Substitutions in a minibinder directed at a GNAT family acetyltransferase

The target is a GNAT family acetyltransferase from Bacillota, and the sequence used may represent one domain of the protein. The site combines helical, strand and loop segments and presents charged, polar and aromatic side chains. The binder is a helical protein of 63 residues. All structures and binding effects described here are computed, and none has been measured.

Target sequence: MEDIMIRRFKVEDAKEGSALIKRTLYEVNSKDYEDRFLEDSSIQLSENDLIERAEKNNYYICEENEKIVGIGGIGSYCGKEDEAYIMSVFVLPEYIGKGIGRNIVETLEKDEYALRGNRIEVASSITAVGFYKEMGYRFKNNDSRLNEVEQNYRMEKFLK

Starting binder sequence: MKEEAFKLIKELEEKLGPYPYQYKFALKYIKEYKKILETIENEEADKKILKKLKIIKEIYKND

Predicted complex (target, then binder):
Amino acid sequence: MEDIMIRRFKVEDAKEGSALIKRTLYEVNSKDYEDRFLEDSSIQLSENDLIERAEKNNYYICEENEKIVGIGGIGSYCGKEDEAYIMSVFVLPEYIGKGIGRNIVETLEKDEYALRGNRIEVASSITAVGFYKEMGYRFKNNDSRLNEVEQNYRMEKFLK
Amino acid sequence: MKEEAFKLIKELEEKLGPYPYQYKFALKYIKEYKKILETIENEEADKKILKKLKIIKEIYKND
């Protein structure tokens, strides 16, 4: 029996959430990224970083039987009132392929940041491009080139 | 060359700095480049840093 629920992130989730992100970076994203990038990403999504992000943005976690199995956040794109930015979407490796990522992104798309505007941008990892395409995102400005600086693809979805 | 690079760094810090969660690697690299420019005398390194800063500016010119 699956007892899956999505709720708002709380400070006490930060340690488990950071550990989830680190596991997924090294066990899933490692096929597409070098170790140095994985290490730098893990450091920048530490326990304290998640606490700070959740203070400024709306973060959600997905639980199964009180275990955090997924995380994701949404906020304003560059402070703009009518554009949103999805960040930090991760699912535990053993939970990939069970619709959890879809449920998280669908929840983010119903968040106030998404609903108040007409465009959502996400910085997709190389690993997640296919997932975001299935969710209806497309390359920003039809530019399928890798962002060399962030090592990601800028993807967007228009709600109207 | 250093002067041009520092000017570009200040420009990018002002533009990207308010949104650290969107530009996390860009801001990280800008900080690292600034430190190198301040501590190492190497014209080839300065030239490479300036080129990288221009790439960052181009990637985010419409943000």
């Amino acid at each position: 029996m699956e007892d899956i629920m999505i709720r708002r992130f709380k400070v006490e989730d930060a340690k488990e959430g950071s550990a989830l992100i680190k596991r997924t970076l090294y066990e899933v994203n490692s096929k597409d990224y070098e170790d140095r990038f994985l290490e730098d990403s893990s450091i920048q999504l530490s326990e304290n970083d998640l606490i700070e992000r959740a203070e400024k943005n709306n973060y959600y976690i997905c639980e199964e039987n009180e275990k955090i199995v997924g995380i994701g956040g949404i906020g304003s794109y560059c402070g703009k009132e009518d554009e949103a930015y999805i960040m930090s979407v991760f699912v535990l490796p053993e939970y990939i392929g069970k619709g959890i990522g879809r449920n998280i992104v669908e929840t983010l798309e119903k968040d106030e940041y998404a609903l108040r505007g007409n465009r959502i941008e996400v910085a997709s990892s190389i690993t997640a491009v296919g997932f975001y395409k299935e969710m209806g995102y497309r390359f920003k400005n039809n530019d399928s080139r890798l962002n060399e600086v962030e090592q990601n693809y800028r993807m967007e979805k228009f709600l109207k | 060359m250093k002067e041009e690079a520092f000017k570009l760094i200040k420009e990018l810090e002002e533009k990207l700095g308010p949104y650290p969660y969107q530009y996390k690697f860009a801001l990280k690299y800008i900080k690292e480049y600034k430190k190198i420019l301040e501590t190492i005398e190497n014209e080839e390194a300065d030239k490479k840093i300036l080129k990288k800063l221009k790439i960052i500016k181009e990637i985010y010119k419409n943000d």

Initially, the binder's loop lies against target Tyr77, Cys78, Tyr85, Arg53 and Lys56. Its second helix meets target Phe37, Asp40, Gln44 and Glu150, and its third helix meets Asn147, Val149 and Arg154. Each step alters the working design, meaning the best design so far, and is compared with it.

The first step, I59E, leaves predicted affinity essentially unchanged. Ile59, in the binder's third helix, rests on target Val149, whereas the glutamate lies against Asn147. Giving up this hydrophobic contact has no evident net cost, and the starting sequence remains the working design.

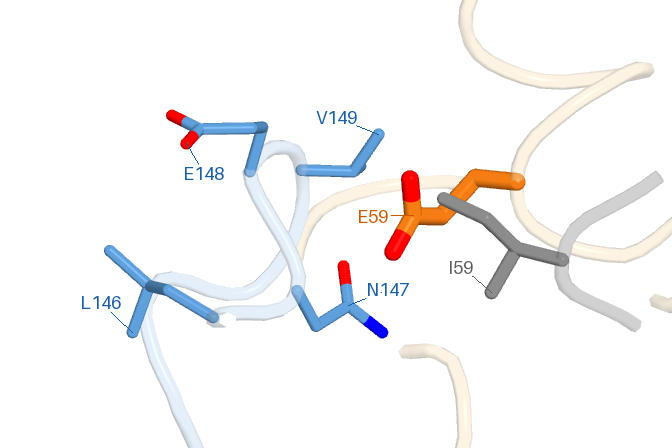
I59E beside target Asn147 and Val149, with the old side chain in gray, the new one in orange and target residues in blue. These views use one predicted model apiece and draw its polar contacts as dashes; the text goes by what most predictions agree on, which may be fewer bonds.

With Y21V + I59L, predicted affinity is again about the same. In the binder's loop, Tyr21 lies against target Arg53 and Lys56; valine keeps Arg53 and exchanges Lys56 for Tyr85 and Met87. Leucine at 59 preserves the Val149 contact. Both positions appear to tolerate aliphatic replacements, but neither is adopted.

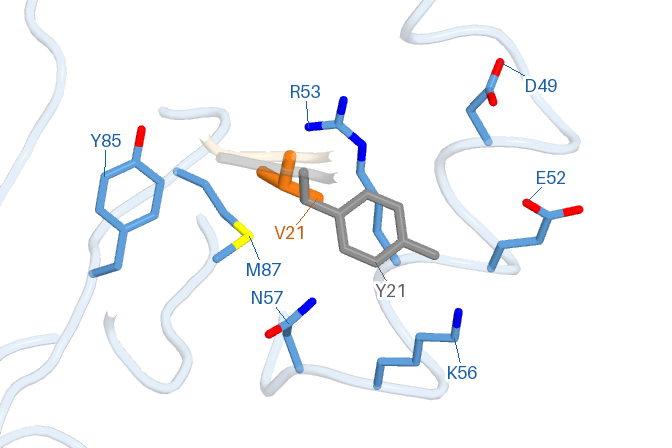
Y21V with target Arg53, Lys56, Tyr85 and Met87.

K24N + D63Y produces no clear change in the modelled interface. Lys24, in the binder's second helix, touches target Gln44 and sits near the like charge of Arg53. Asparagine removes that charge but only grazes the target. At the binder's C terminus, tyrosine replaces a hydrogen bond to target Tyr77 and a salt bridge to Arg154 with a hydrogen bond to Asn147 and packing on Arg154. Gains and losses may cancel, and the pair is set aside.

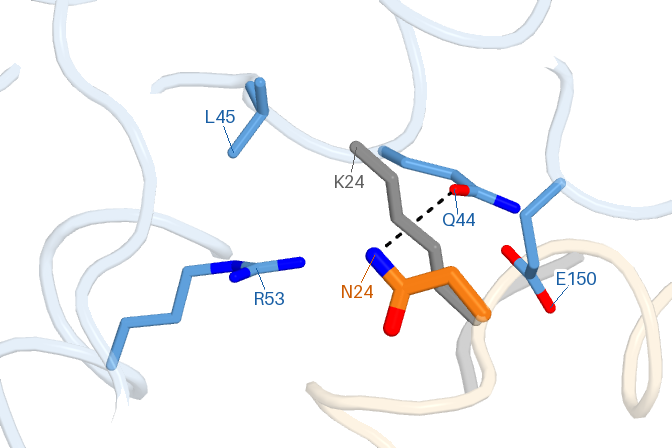
K24N with target Gln44, Arg53 and Glu150.

Y21K + Q22H is predicted to weaken binding. The variant cannot be placed reliably on the target, so its contacts are unknown. Originally, binder Gln22 lies against target Tyr77, Cys78 and Tyr85 and hydrogen-bonds to the Cys78 backbone. Histidine may fit there poorly, or lysine at 21 may be repelled by target Arg53 and Lys56. Both are discarded.

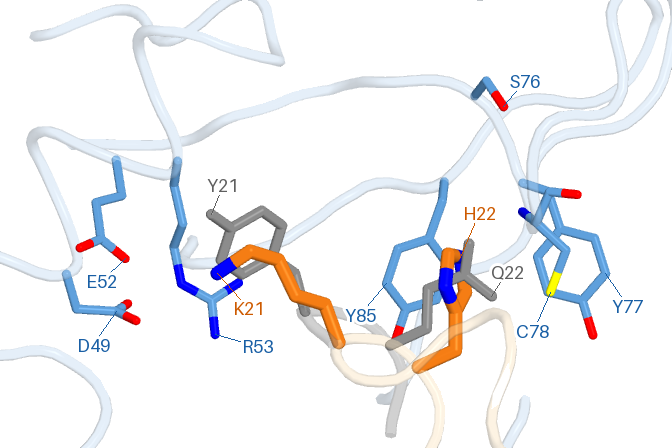
Y21K + Q22H with target Arg53, Tyr77, Cys78 and Tyr85.

Predicted affinity holds steady with Y21A + F25N. Alanine at 21 makes only glancing contact. Phe25, in the binder's second helix, spreads across target Phe37, Asp40, Ser41 and Glu150; asparagine keeps the Glu150 contacts and hydrogen-bonds to Gln44. Neither aromatic ring seems essential in this background, although the working design retains both.

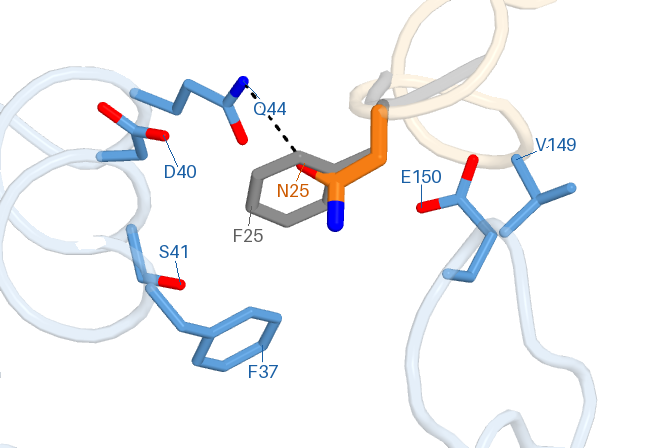
F25N with target Phe37, Asp40, Gln44 and Glu150.

On introducing Y29W + D63T, the modelled interface deteriorates. Tyr29, in the binder's second helix, rests on target Val149, but the larger tryptophan only brushes Val149 and Arg36. Threonine at 63 loses the aspartate's bonds to target Tyr77 and Arg154 and finds no stable partner. Either loss could be responsible, and the pair is dropped.

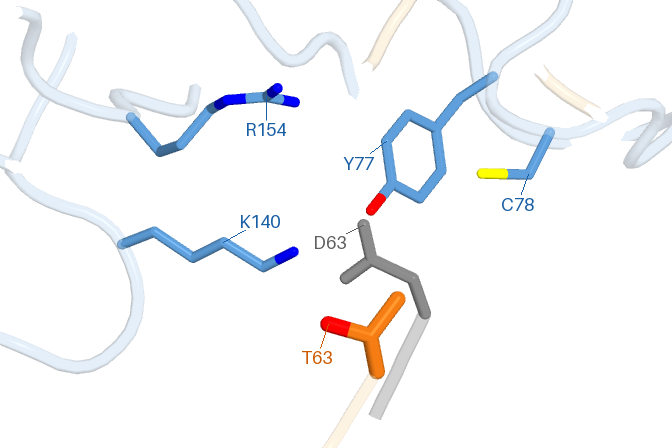
D63T with target Tyr77 and Arg154.

With Q22V, predicted affinity increases. Valine in this binder loop position keeps the packing against target Tyr77, Cys78 and Tyr85 while giving up the hydrogen bond to the Cys78 backbone. A compact, branched hydrocarbon plausibly suits these aromatic and sulfur-containing neighbors better than a flexible amide that must shed water. Because the substitution is made alone, the gain can be assigned to it, and Val22 enters the working design.

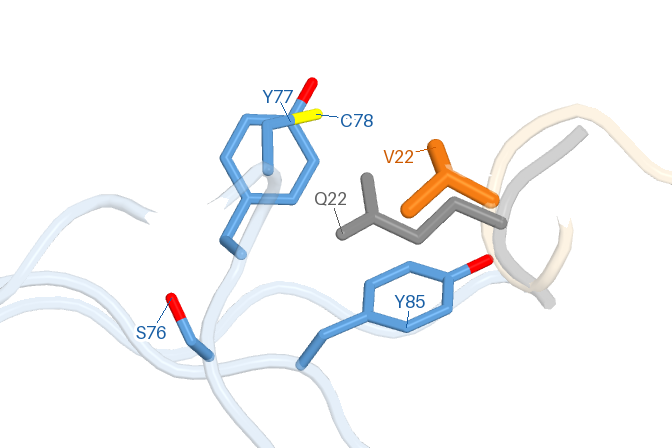
Q22V with target Tyr77, Cys78 and Tyr85.

K24E + I40E is predicted to strengthen binding. At binder position 24, a lysine close to target Arg53 becomes a glutamate that forms a salt bridge with it. Binder position 40, in a loop, has no persistent target contact before or after. Elsewhere, the binder's Val22 backbone gains a hydrogen bond to target Arg154, while its Ile59 leaves Val149. Turning repulsion into attraction is the likeliest explanation, although the substitutions are not tested separately. Both are carried forward.

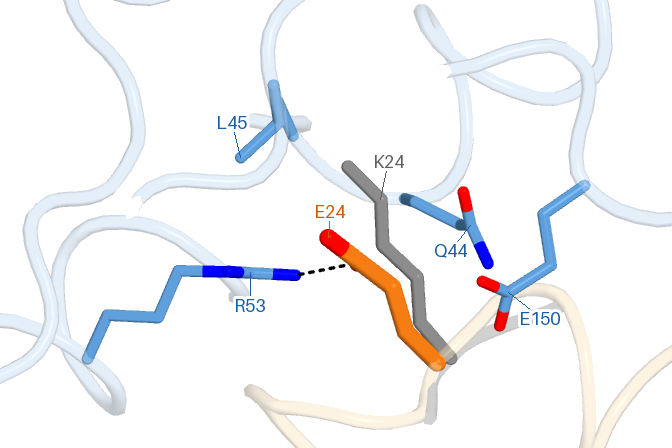
K24E with target Gln44, Arg53 and Glu150.

K54N has no appreciable effect on predicted affinity. This position in the binder's third helix makes no lasting target contact as either residue. Target Arg154 changes partners, from binder Val22 and Tyr60 to Ile59 and Asp63, which suggests that its bonds shift readily between models. Lys54 stays.

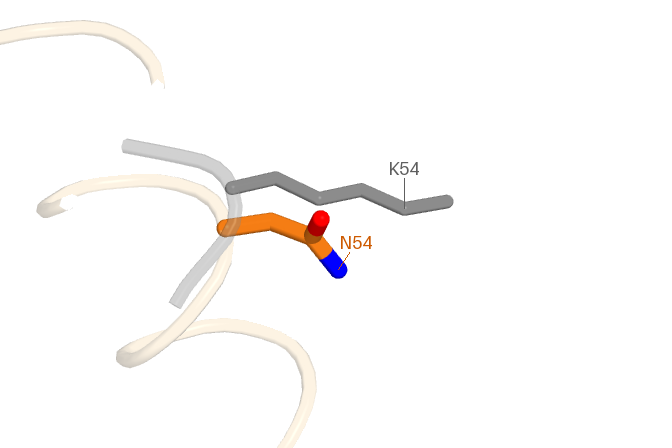
K54N, with no target residue near enough to be drawn.

After V22Q + E24Y, predicted affinity is roughly level with that of the working design. Glutamine at 22 regains its hydrogen bond to the target's Cys78 backbone, and tyrosine at 24 trades the Arg53 salt bridge for packing on Gln44. Undoing these features might be expected to cost something. New bonds from binder Tyr19 to target Cys78 and from binder Asp63 to target Arg154 may compensate. The pair is not adopted.

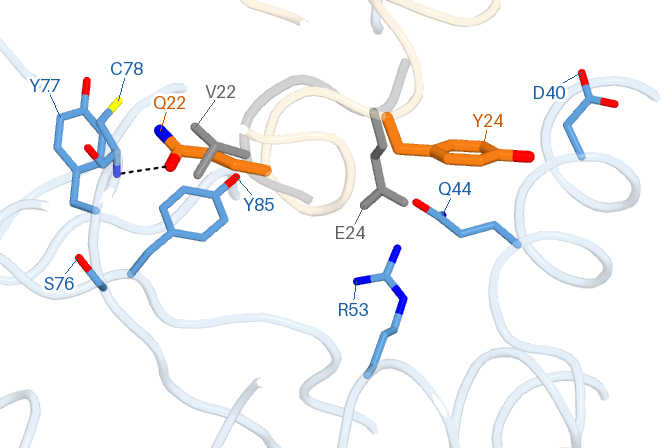
V22Q + E24Y with target Gln44, Arg53, Tyr77, Cys78 and Tyr85.

K28H + I56D also leaves predicted affinity about where it was. Lys28, in the binder's second helix, forms a salt bridge with target Asp40 but lies near Arg36; histidine gives up both the attraction and the repulsion and rests on Gln44. Aspartate at 56, in the third helix, still touches target Val149, although binder Tyr29 and Lys52 no longer do. The electrostatic changes may offset each other, and the working design stands.

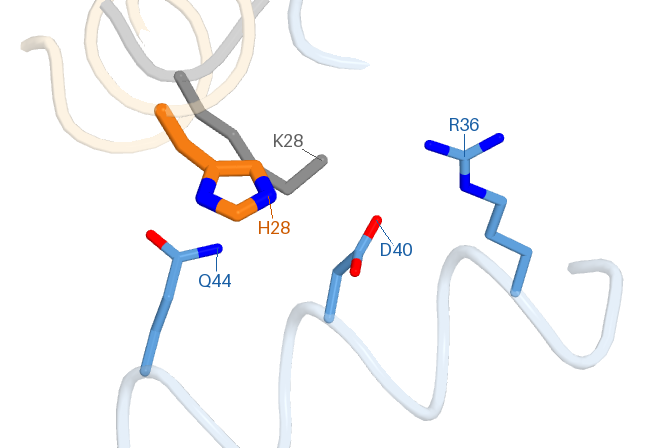
K28H with target Arg36, Asp40 and Gln44.

For F25Q + E32S, predicted affinity is lower. Glutamine at 25 loses the ring's packing on target Phe37 and Ser41 but hydrogen-bonds to Gln44, much as asparagine did. Serine at 32, further along the same binder helix, abolishes a salt bridge to target Arg36. Since an amide at 25 was tolerated earlier, the lost bridge is a plausible cause, though not an isolated one. Neither substitution is kept.

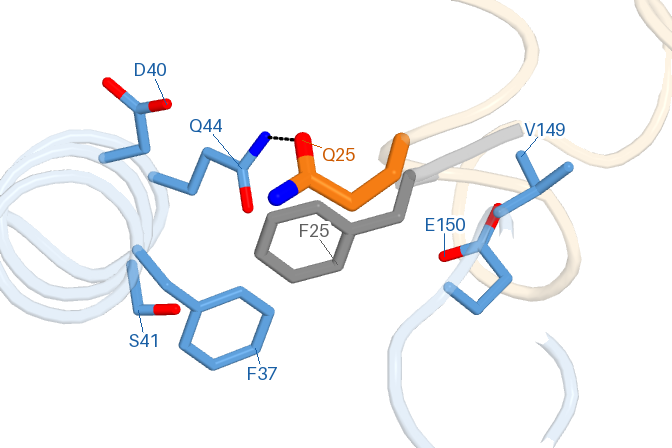
F25Q with target Phe37, Gln44 and Glu150.

With F25A + I59T, the modelled interface improves. Alanine at 25 touches only target Glu150, relinquishing Phe37, Ser41 and Gln44. Threonine at 59 sits against target Val149, whereas the isoleucine had come to lie on Asn147. Several other packing contacts disappear, so the contacts do not readily explain the gain. Smaller side chains may let the helices seat more comfortably, but neither substitution can be credited alone. Both join the working design.

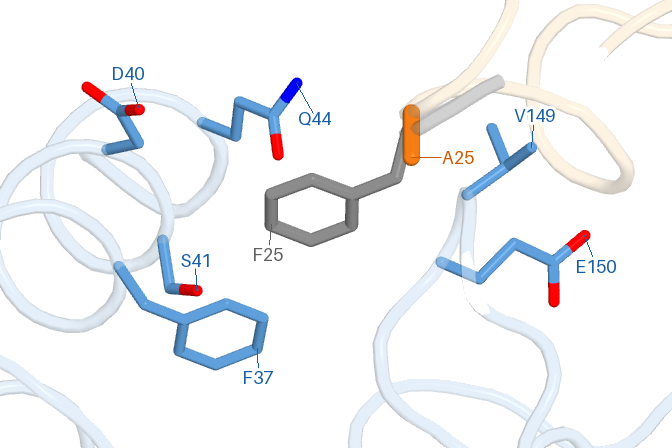
F25A with target Phe37, Ser41, Gln44 and Glu150.

Y29F makes little difference to predicted affinity. Phenylalanine rests on target Val149 just as tyrosine does, implying that the hydroxyl contributes little. The binder keeps Tyr29.

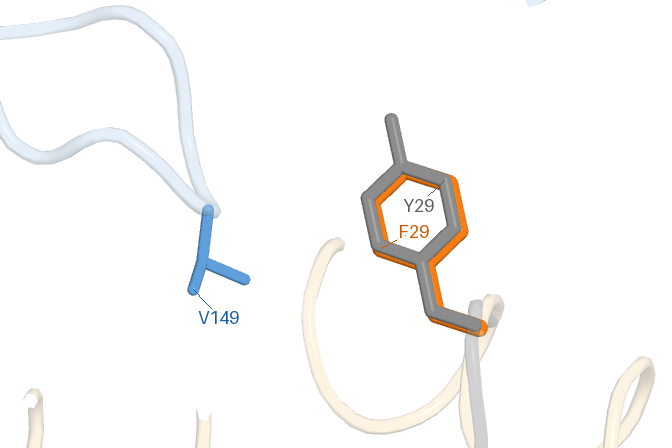
Y29F with target Val149.

Predicted affinity decreases with E24Q + Y60W. Glutamine at 24 replaces the salt bridge to target Arg53 with neutral hydrogen bonds to Arg53 and Gln44. In the binder's third helix, tryptophan at 60 lies against target Asn147, Glu150 and Arg154 but lacks the tyrosine's hydrogen bond to Glu150. The broader contact apparently fails to repay the lost charge pairing and hydroxyl, and the variant is set aside.

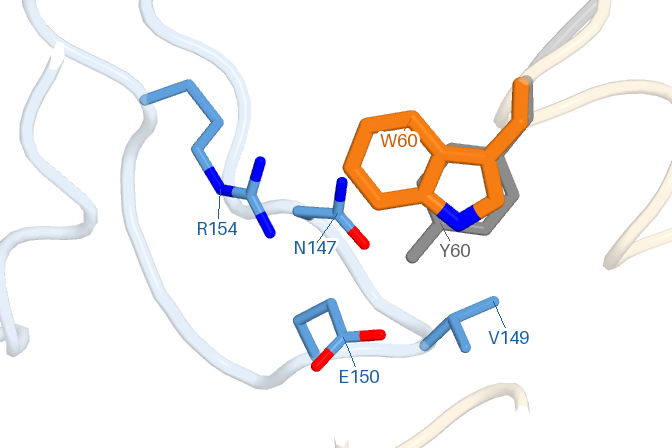
Y60W with target Asn147, Glu150 and Arg154.

V22A + K28E is predicted to weaken binding greatly. Alanine at 22 retains the backbone hydrogen bond to target Arg154 but no longer reaches Tyr77, Cys78 or Tyr85. Glutamate at 28 loses the salt bridge to target Asp40, now a like charge, and scarcely meets Gln44. Lost packing and charge reversal may both contribute. Val22 and Lys28 remain.

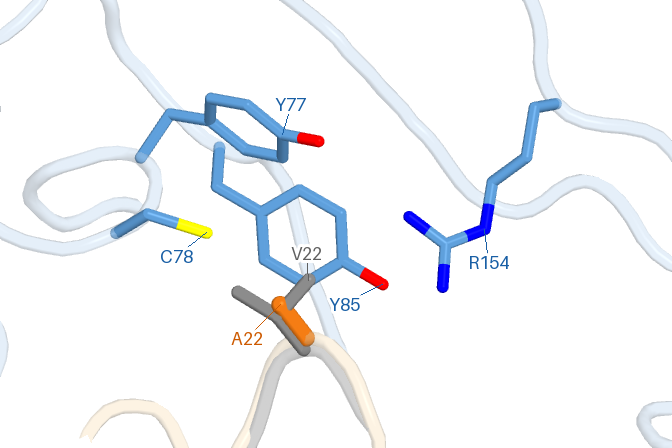
V22A with target Tyr77, Cys78, Tyr85 and Arg154.

When V22Q + E24Y is applied to the present working design, predicted affinity is far lower. Tyrosine at 24 again exchanges the salt bridge to target Arg53 for packing on Gln44. This time glutamine at 22 packs without hydrogen-bonding to target Cys78, and binder Tyr60 loses its hold on target Glu150. The same pair was neutral before F25A + I59T, suggesting that the trimmed interface depends more on Val22, Glu24 or both. The pair is discarded.

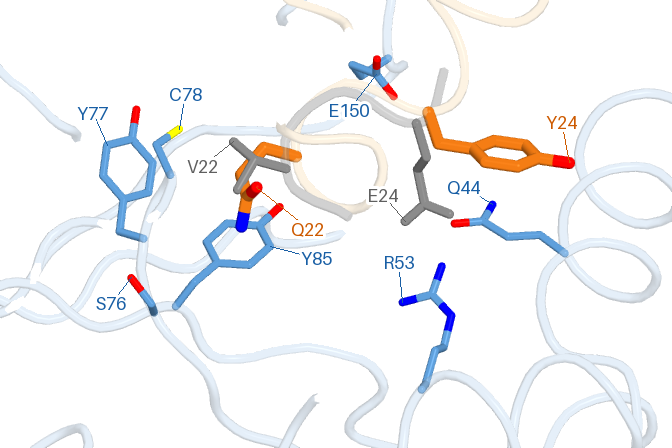
V22Q + E24Y with target Gln44, Arg53, Tyr77, Cys78 and Glu150.

With A25R, predicted affinity decreases. Where alanine touches only target Glu150, arginine adds a salt bridge to Asp40, hydrogen bonds to Ser41 and the Phe37 backbone, and packing on Phe37. However, binder Val22 loses its backbone bond to target Arg154, and binder Tyr60 loses Glu150. The long side chain may gain its local contacts by displacing the rest of the binder. Ala25 is retained.

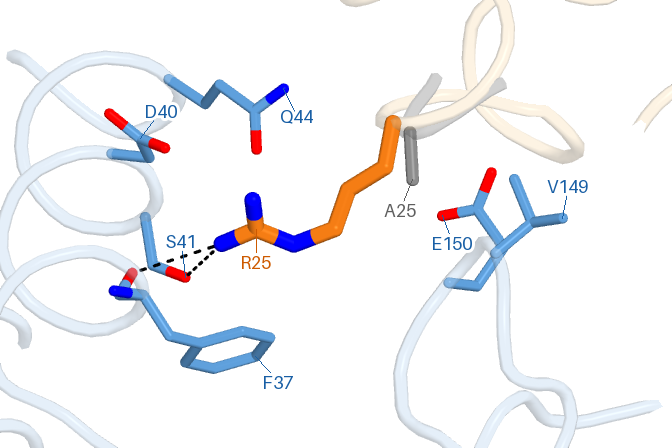
A25R with target Phe37, Asp40, Ser41 and Glu150.

The best design overall carries Q22V + K24E + F25A + I40E + I59T. Its predicted affinity is far higher than that of the starting design, and its interface is modelled with confidence.

Final binder sequence: MKEEAFKLIKELEEKLGPYPYVYEAALKYIKEYKKILETEENEEADKKILKKLKIIKETYKND

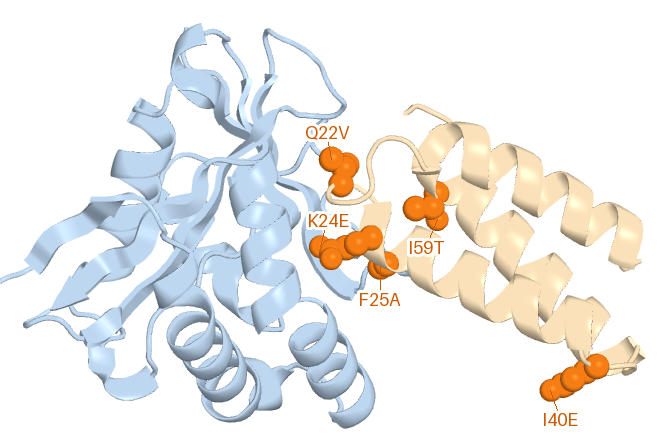
The final complex, with the target in pale blue, the binder in pale orange and side chains that differ from the start as orange spheres.

The predictions favor a compact hydrophobic side chain, valine, at binder position 22 against target Tyr77, Cys78 and Tyr85, with binder Tyr19, Tyr21 and Tyr23 packing nearby. They also favor complementary charges: glutamate at 24 facing target Arg53 and lysine at 28 facing target Asp40. Alanine suffices at 25, and tyrosine at 60 supplies a hydrogen bond to target Glu150. Target Val149 is covered by binder Tyr29, Ile56 and Thr59, with phenylalanine equally acceptable at 29 and considerable latitude at 59.

The clearest single substitution to avoid is arginine at 25, despite its added contacts. With less certainty, because they were tested in pairs, the predictions also disfavor lysine at 21, alanine or histidine at 22, removal of the acid at 24 or 32, an acid at 28, tryptophan at 29 or 60, and threonine at 63.